Interviewer: What surface of the target does this nanobody cover?

Designer: It covers two helices and a neighbouring loop on ClpS, the bacterial Clp protease adapter, where acidic side chains border a hydrophobic patch.

Interviewer: The target sequence is: MSAQPWWRQYIGDVGEASRQSGDQVLERQEKKTKEPDQHQVVLLNDDYTTMEFVMDVLEHVFHKSPAEAYRIMLLVHTQGRGVCGVYTWEVAETKAAAVVAMAQQAGYPLRAVVEDV

The starting nanobody is: QWQLVESGGGLVQAGGSLRLSCTASGFTVSTYIQGWYRQTAGNEREWVAFIFPSGSTRYADSVKGRFTISRDNAKNTVYLQMNSLKPEDTAVYYCATIESVGGEFNIYWGQGTPVTVSS

The predicted pose of the binder on its target:
Amino acid sequence: MSAQPWWRQYIGDVGEASRQSGDQVLERQEKKTKEPDQHQVVLLNDDYTTMEFVMDVLEHVFHKSPAEAYRIMLLVHTQGRGVCGVYTWEVAETKAAAVVAMAQQAGYPLRAVVEDV
Amino acid sequence: QWQLVESGGGLVQAGGSLRLSCTASGFTVSTYIQGWYRQTAGNEREWVAFIFPSGSTRYADSVKGRFTISRDNAKNTVYLQMNSLKPEDTAVYYCATIESVGGEFNIYWGQGTPVTVSS
Repeated sequence: MSAQPWWRQYIGDVGEASRQSGDQVLERQEKKTKEPDQHQVVLLNDDYTTMEFVMDVLEHVFHKSPAEAYRIMLLVHTQGRGVCGVYTWEVAETKAAAVVAMAQQAGYPLRAVVEDV
Repeated sequence: QWQLVESGGGLVQAGGSLRLSCTASGFTVSTYIQGWYRQTAGNEREWVAFIFPSGSTRYADSVKGRFTISRDNAKNTVYLQMNSLKPEDTAVYYCATIESVGGEFNIYWGQGTPVTVSS
């Protein structure tokens, strides 16, 4: 029962809470002022975060397939940054915050930023 | 200086098994990500599997549950156990080592070992 991967505690609540609360509020406002999916989450390279951790983040926070996580991880290391996905502002901020929290708990300086597209 | 030499490829019937080996020289396999890729004629190399320094593994969906990557640090060798082989697994298989240097990746390739799975 308690033998879960370390990252599960960070992604279940954040992802579901973001989707559920965002859906309810955004649906009422979507007819008038909804912000489009114009915000990307970007991982930034550093010399200390392992490639394995970056792949874990991509697979479990951003729901990438193993092959796609590999490609994005390669871009982070080769280009200094990699785009993880494009979302509404609320979802993008929630995912970026989850990455930072997971990284801090694991002892890595990995950064995630939200940028306008 | 860094070299990877694959072996173990060959002709096998569908449903059969093969074990590929990749012996490294010039570095220690447990220090870097070790991987297997495969390539069919006219196509880009397809990622198959990784084993990380931690010992954790990853697999492409097309091989998950049938293929197992492992390593033997004493022999400085990486393996790919391929079970329940299908004709679509026919390819040249390459082992690879990923070295990260500053913001750059270097991927070192073996020579490749051909695998043919007949119906």

How are variants judged?

Designer: Structures and rankings alike come from prediction, with nothing measured in an experiment. Each round compares a variant with the incumbent, the best design so far. Numbering is sequential along each chain, not by an antibody scheme, and every swap is in the binder.

Interviewer: What happens with S54N, in CDR2?

Designer: S54 hydrogen-bonds to target E52. The variant ranks far lower, and the prediction cannot place it with confidence. Asparagine can also donate a hydrogen bond, so its extra length may be the problem.

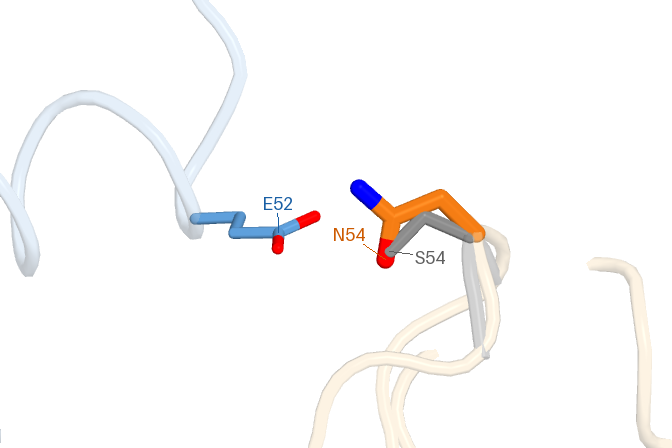
S54N near target E52, laid onto the earlier pose, with the old side chain gray, the new one orange and target residues blue. These views use one predicted model apiece and draw its polar contacts as dashes; some don't hold up in repeat predictions, and the text doesn't count them.

Interviewer: And S56H/F105Y?

Designer: S56 also hydrogen-bonds to target E52, while F105, in CDR3, rests against target M51, L74, H77 and T78. The pair comes out far behind, with no dependable pose. Either a bulky ring beside the glutamate or a hydroxyl in a hydrophobic patch could be responsible.

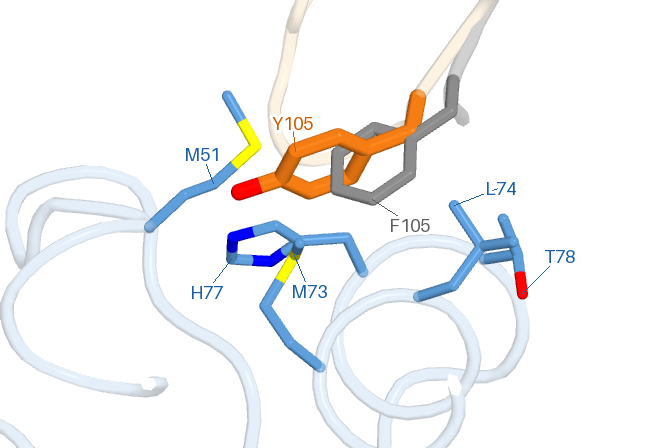
F105Y on the earlier pose, with target M51, M73, L74, H77 and T78.

Interviewer: What about F52L?

Designer: This CDR2 ring lies against target E52. Leucine ranks far lower and leaves the placement uncertain. It is still hydrophobic, which suggests that the broad, flat shape of phenylalanine matters.

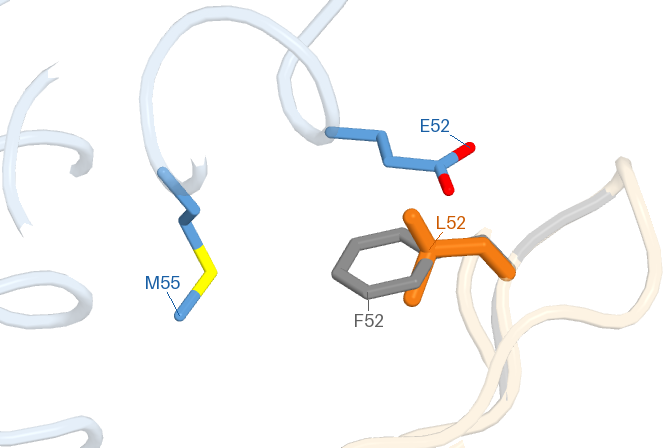
F52L on the earlier pose, with target E52 and M55.

Interviewer: How does S56K fare?

Designer: It replaces the hydroxyl bonded to target E52 with a positive charge, and comes out far behind in the prediction. No reliable pose emerges. Lysine looks attractive beside an acid, but size may count for more than charge here.

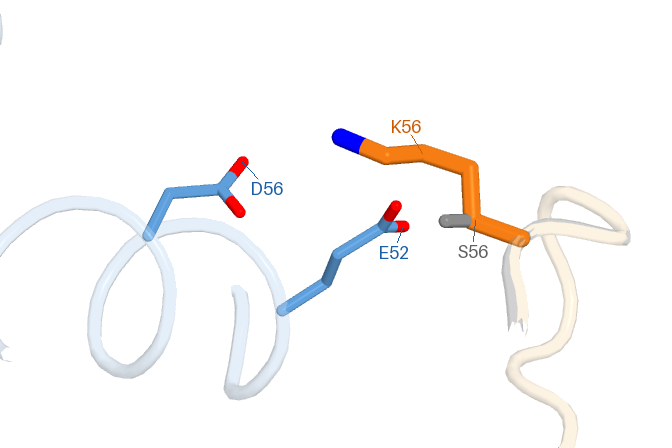
S56K on the earlier pose, with target E52 and D56.

Interviewer: What does S100Q do in CDR3?

Designer: S100 only grazes target M51. Glutamine ranks far higher, and this variant becomes the incumbent. Q100 hydrogen-bonds to the backbone of target T49 and M51, probably because its amide reaches where serine cannot. Binder F50 also gains contact with target M51, and the backbone of binder G103 gains hydrogen bonds to target D47 and H77.

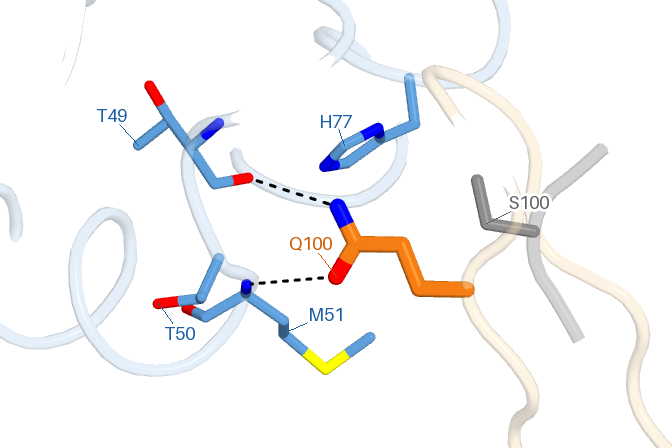
S100Q with target T49, T50, M51 and H77.

Interviewer: And G103Y, further along that loop?

Designer: The glycine backbone bonds to target N45, D47 and H77. Tyrosine comes out far behind. It keeps the bonds to N45 and D47 and leans on both residues, but the H77 bond disappears. A large side chain may keep the loop from seating closely.

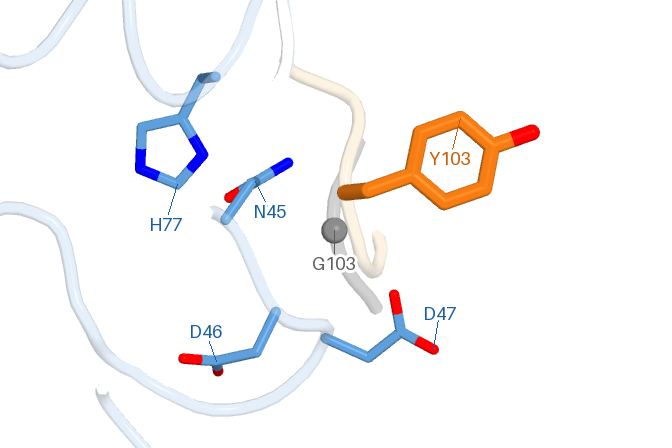
G103Y with target N45, D46, D47 and H77.

Interviewer: What about its neighbour, with G102S?

Designer: G102 brushes target D46 and D47. The swap ranks lower, and serine makes only faint contact with D47. So small a change in contacts does not explain the result.

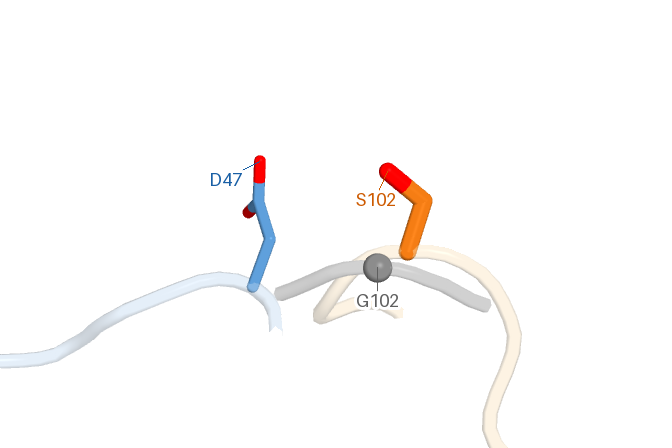
G102S with target D47.

Interviewer: How does I33T compare?

Designer: I33, in CDR1, sits against target M51. Threonine comes out ahead and joins Q100 in the incumbent. It keeps that contact, while binder R58 gains one with target M55. Perhaps the smaller branched side chain lets its neighbours settle closer.

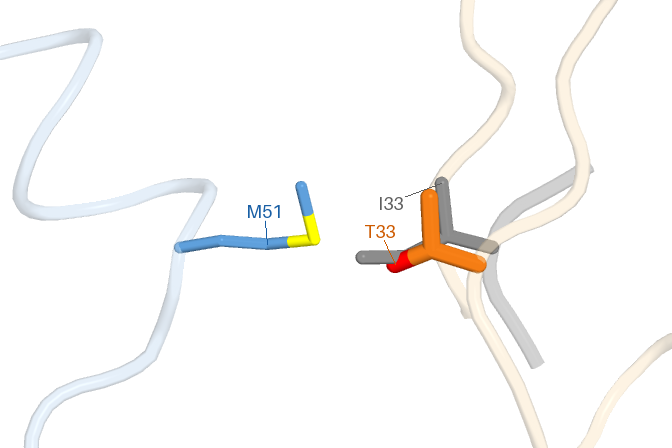
I33T with target M51.

Interviewer: What happens with F52S/F105T?

Designer: F52 now touches target M51 and E52, and F105 touches target M51, M73, L74 and H77. The variant ranks far lower. It adopts a different pose, with S52 against target E93 and T105 against target V91. Losing both rings probably removes too much packing from the original site, though their shares cannot be separated.

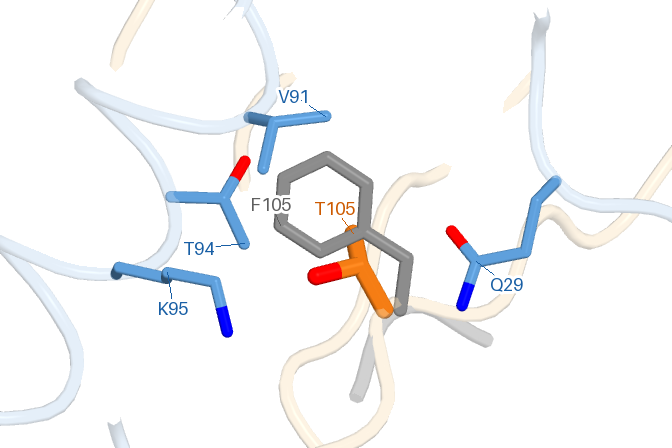
F105T with target Q29, V91, T94 and K95, the earlier binder laid onto the variant's pose.

Interviewer: And Y59I/F105I?

Designer: Y59, in CDR2, skims target P66, and F105 covers that same patch around target M51. This pair ranks higher, so both swaps carry forward. I59 still hardly meets P66, while I105 keeps target M51 and H77. Binder D61 now contacts P66, and binder Q100 adds a hydrogen bond to H77. Slimmer hydrophobic side chains may allow a closer fit, but neither swap can take the credit alone.

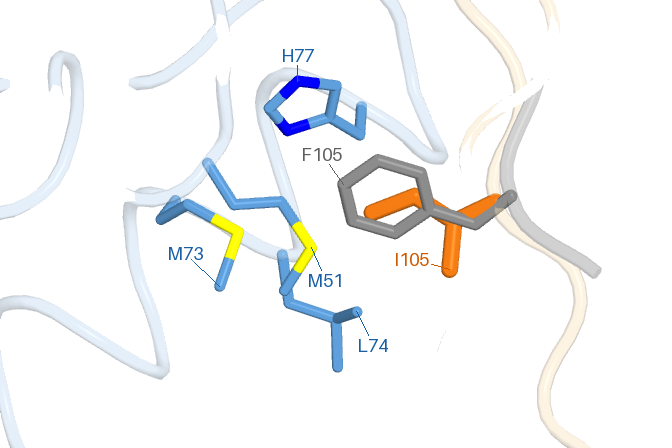
F105I with target M51, M73, L74 and H77.

Interviewer: How does the round with F50V/R58K go?

Designer: Both sit in CDR2. F50 lies across target M51, M55 and Y70, while R58 touches M55 and forms salt bridges with target D56 and E59. The variant comes out behind. Lysine keeps both bridges and rests on M55 and E59, but valine scarcely reaches Y70. Binder W47 loses M55, and binder Q100 gains packing against M51 but loses its bond to target H77. The missing ring is the likelier cause, although it is not isolated.

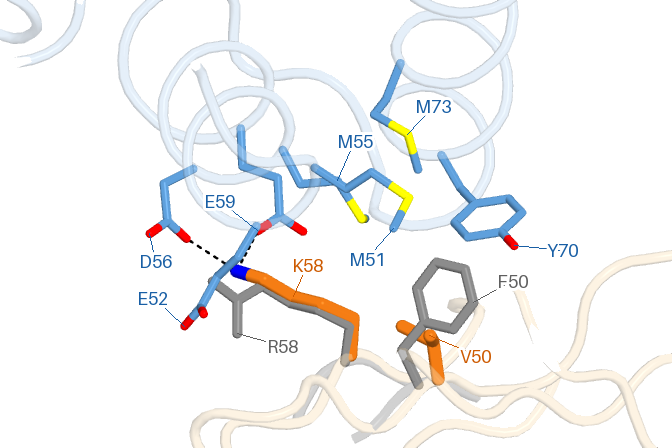
F50V/R58K with target M51, E52, M55, D56, E59, Y70 and M73.

Interviewer: What about F52R/R58Y?

Designer: F52 covers target M51 and E52, and R58 pairs with target D56 and E59. This combination ranks far lower, without a trustworthy pose. It still offers a ring and a positive charge, so their locations seem to matter; tyrosine cannot form the salt bridges.

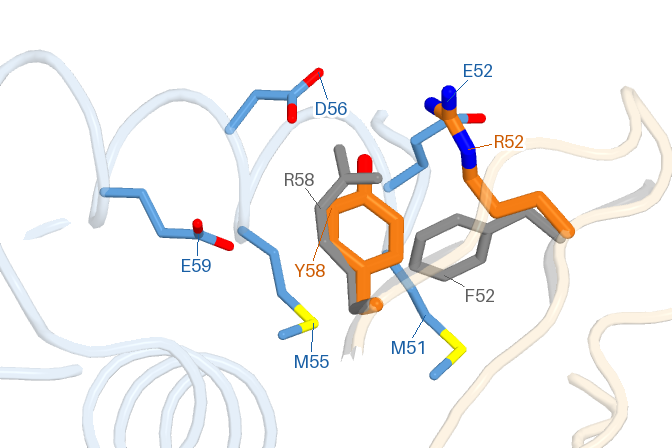
F52R/R58Y on the earlier pose, with target M51, E52, M55, D56 and E59.

Interviewer: And G102D?

Designer: The glycine lightly touches target D46 and D47. Aspartate ranks about level, so the incumbent stays. It puts a negative charge near D47, and binder G103 loses its backbone bond to that residue. Both look unfavourable, so the contacts do not account for the tie.

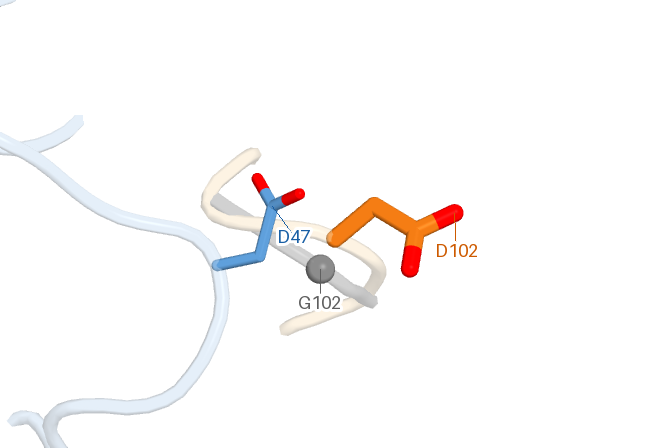
G102D with target D47.

Interviewer: Where does G103Y/I105D land?

Designer: The G103 backbone bonds to target N45 and D47, and I105 rests on target M51 and H77. The pair comes out far behind in the prediction. Y103 only grazes D47 and H77. D105 touches and hydrogen-bonds to H77 but gives up M51, and binder Q100 loses its own H77 bond. G103Y already ranks far lower alone, so the aspartate's share is unclear.

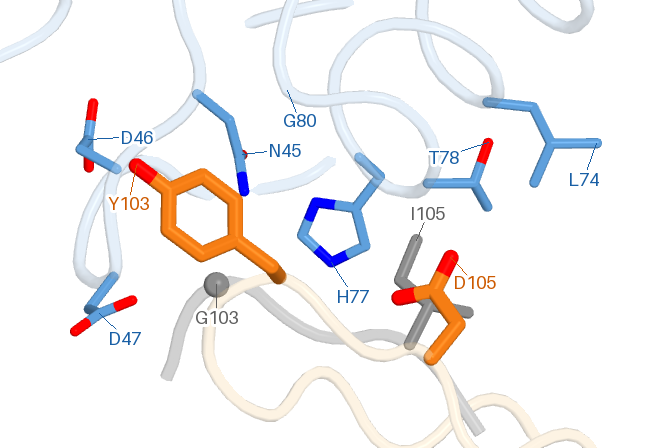
G103Y/I105D with target N45, D46, D47, L74, H77, T78 and G80.

Interviewer: What does G102N do?

Designer: Again the glycine starts at the fringe of target D46 and D47. The ranking is essentially unchanged, and the swap is not kept. Asparagine just brushes D47, and binder G103 loses its bond there, suggesting that this particular bond is dispensable in the incumbent.

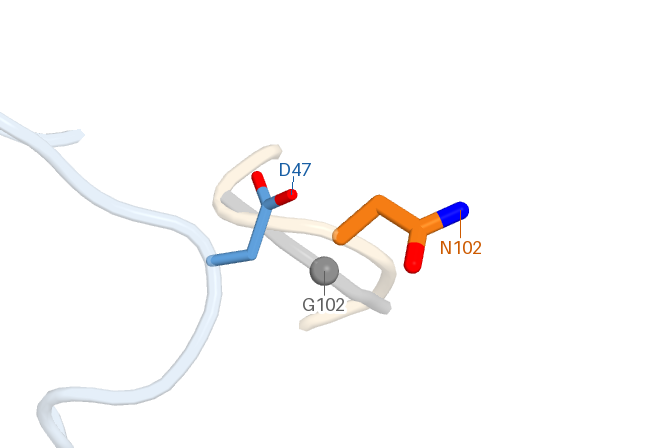
G102N with target D47.

Interviewer: And Q100Y?

Designer: Q100 bonds to target H77 and to the backbone of target T49 and M51. Tyrosine ranks far lower. It finds no lasting contact, and the pose shifts: binder W47, G103 and I105 lose their contacts with target M55, D47 and M51, respectively. A rigid ring probably cannot stand in for the flexible side chain and its amide.

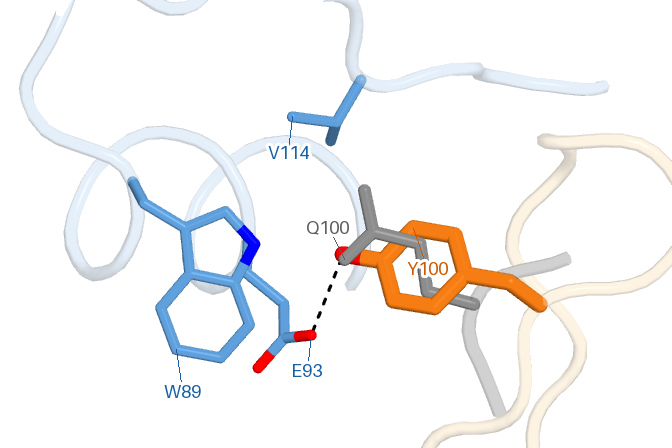
Q100Y with target W89, E93 and V114, the earlier binder laid onto the variant's pose.

Interviewer: How about T33V/R58S?

Designer: T33 touches target M51, while R58 contacts target M55 and bridges to target D56 and E59. The variant comes out far behind. It sits in a different pose, where neither new residue holds a steady contact. Valine is close to threonine in size, so the lost salt bridges are the more plausible cause, though the swaps arrive together.

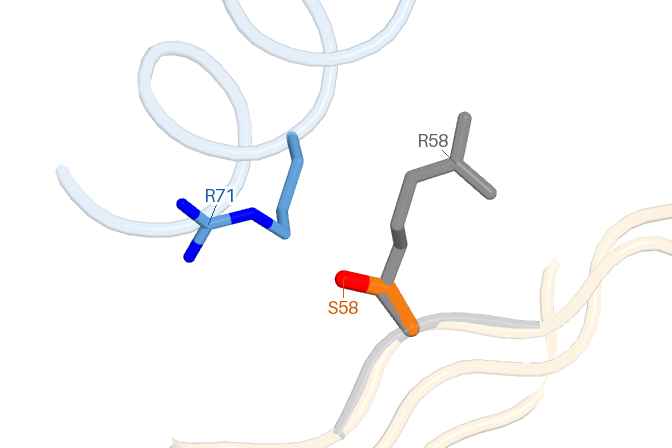
R58S with target R71, the earlier binder laid onto the variant's pose.

Interviewer: Which design ranks highest overall?

Designer: The one carrying I33T/Y59I/S100Q/F105I, which comes out far ahead of the start and has a confidently predicted interface.

Its sequence is: QWQLVESGGGLVQAGGSLRLSCTASGFTVSTYTQGWYRQTAGNEREWVAFIFPSGSTRIADSVKGRFTISRDNAKNTVYLQMNSLKPEDTAVYYCATIEQVGGEINIYWGQGTPVTVSS

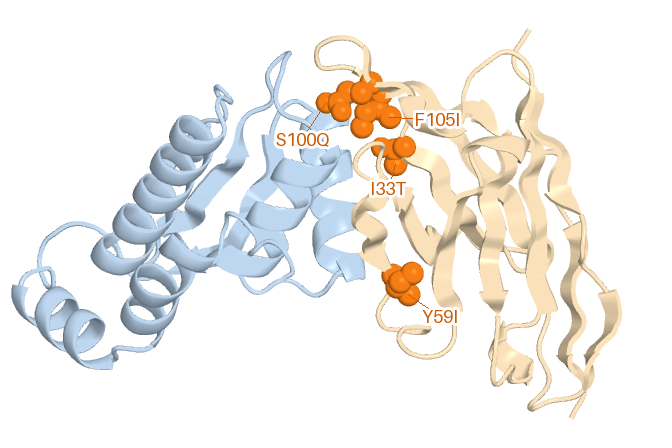
The whole final complex, with the target pale blue, the binder pale orange and side chains that differ from the start as orange spheres.

Interviewer: So what does this target want from a binder?

Designer: The predictions favor hydrophobic cover around target M51, supplied by binder F50, F52, I98 and I105, with threonine preferred to isoleucine at position 33. Framework residues Y37 and W47 extend that cover over target Y70.

Around this core, they favor polar groups of the right reach. On the binder, that means small serines at 54 and 56 near target E52, a positive side chain at 58 for target D56 and E59, and glutamine at 100 for the backbone of target T49 and M51. Glycine at 103 suits the close approach to target N45 and D47, while 102 tolerates some swaps without gaining from them.

They argue against enlarging binder positions 54 or 56, replacing the ring at 52, or putting tyrosine at 100 or 103. Less certainly, since the evidence comes from paired swaps, they favor keeping the ring at 50, the charge at 58 and a nonpolar side chain at 105.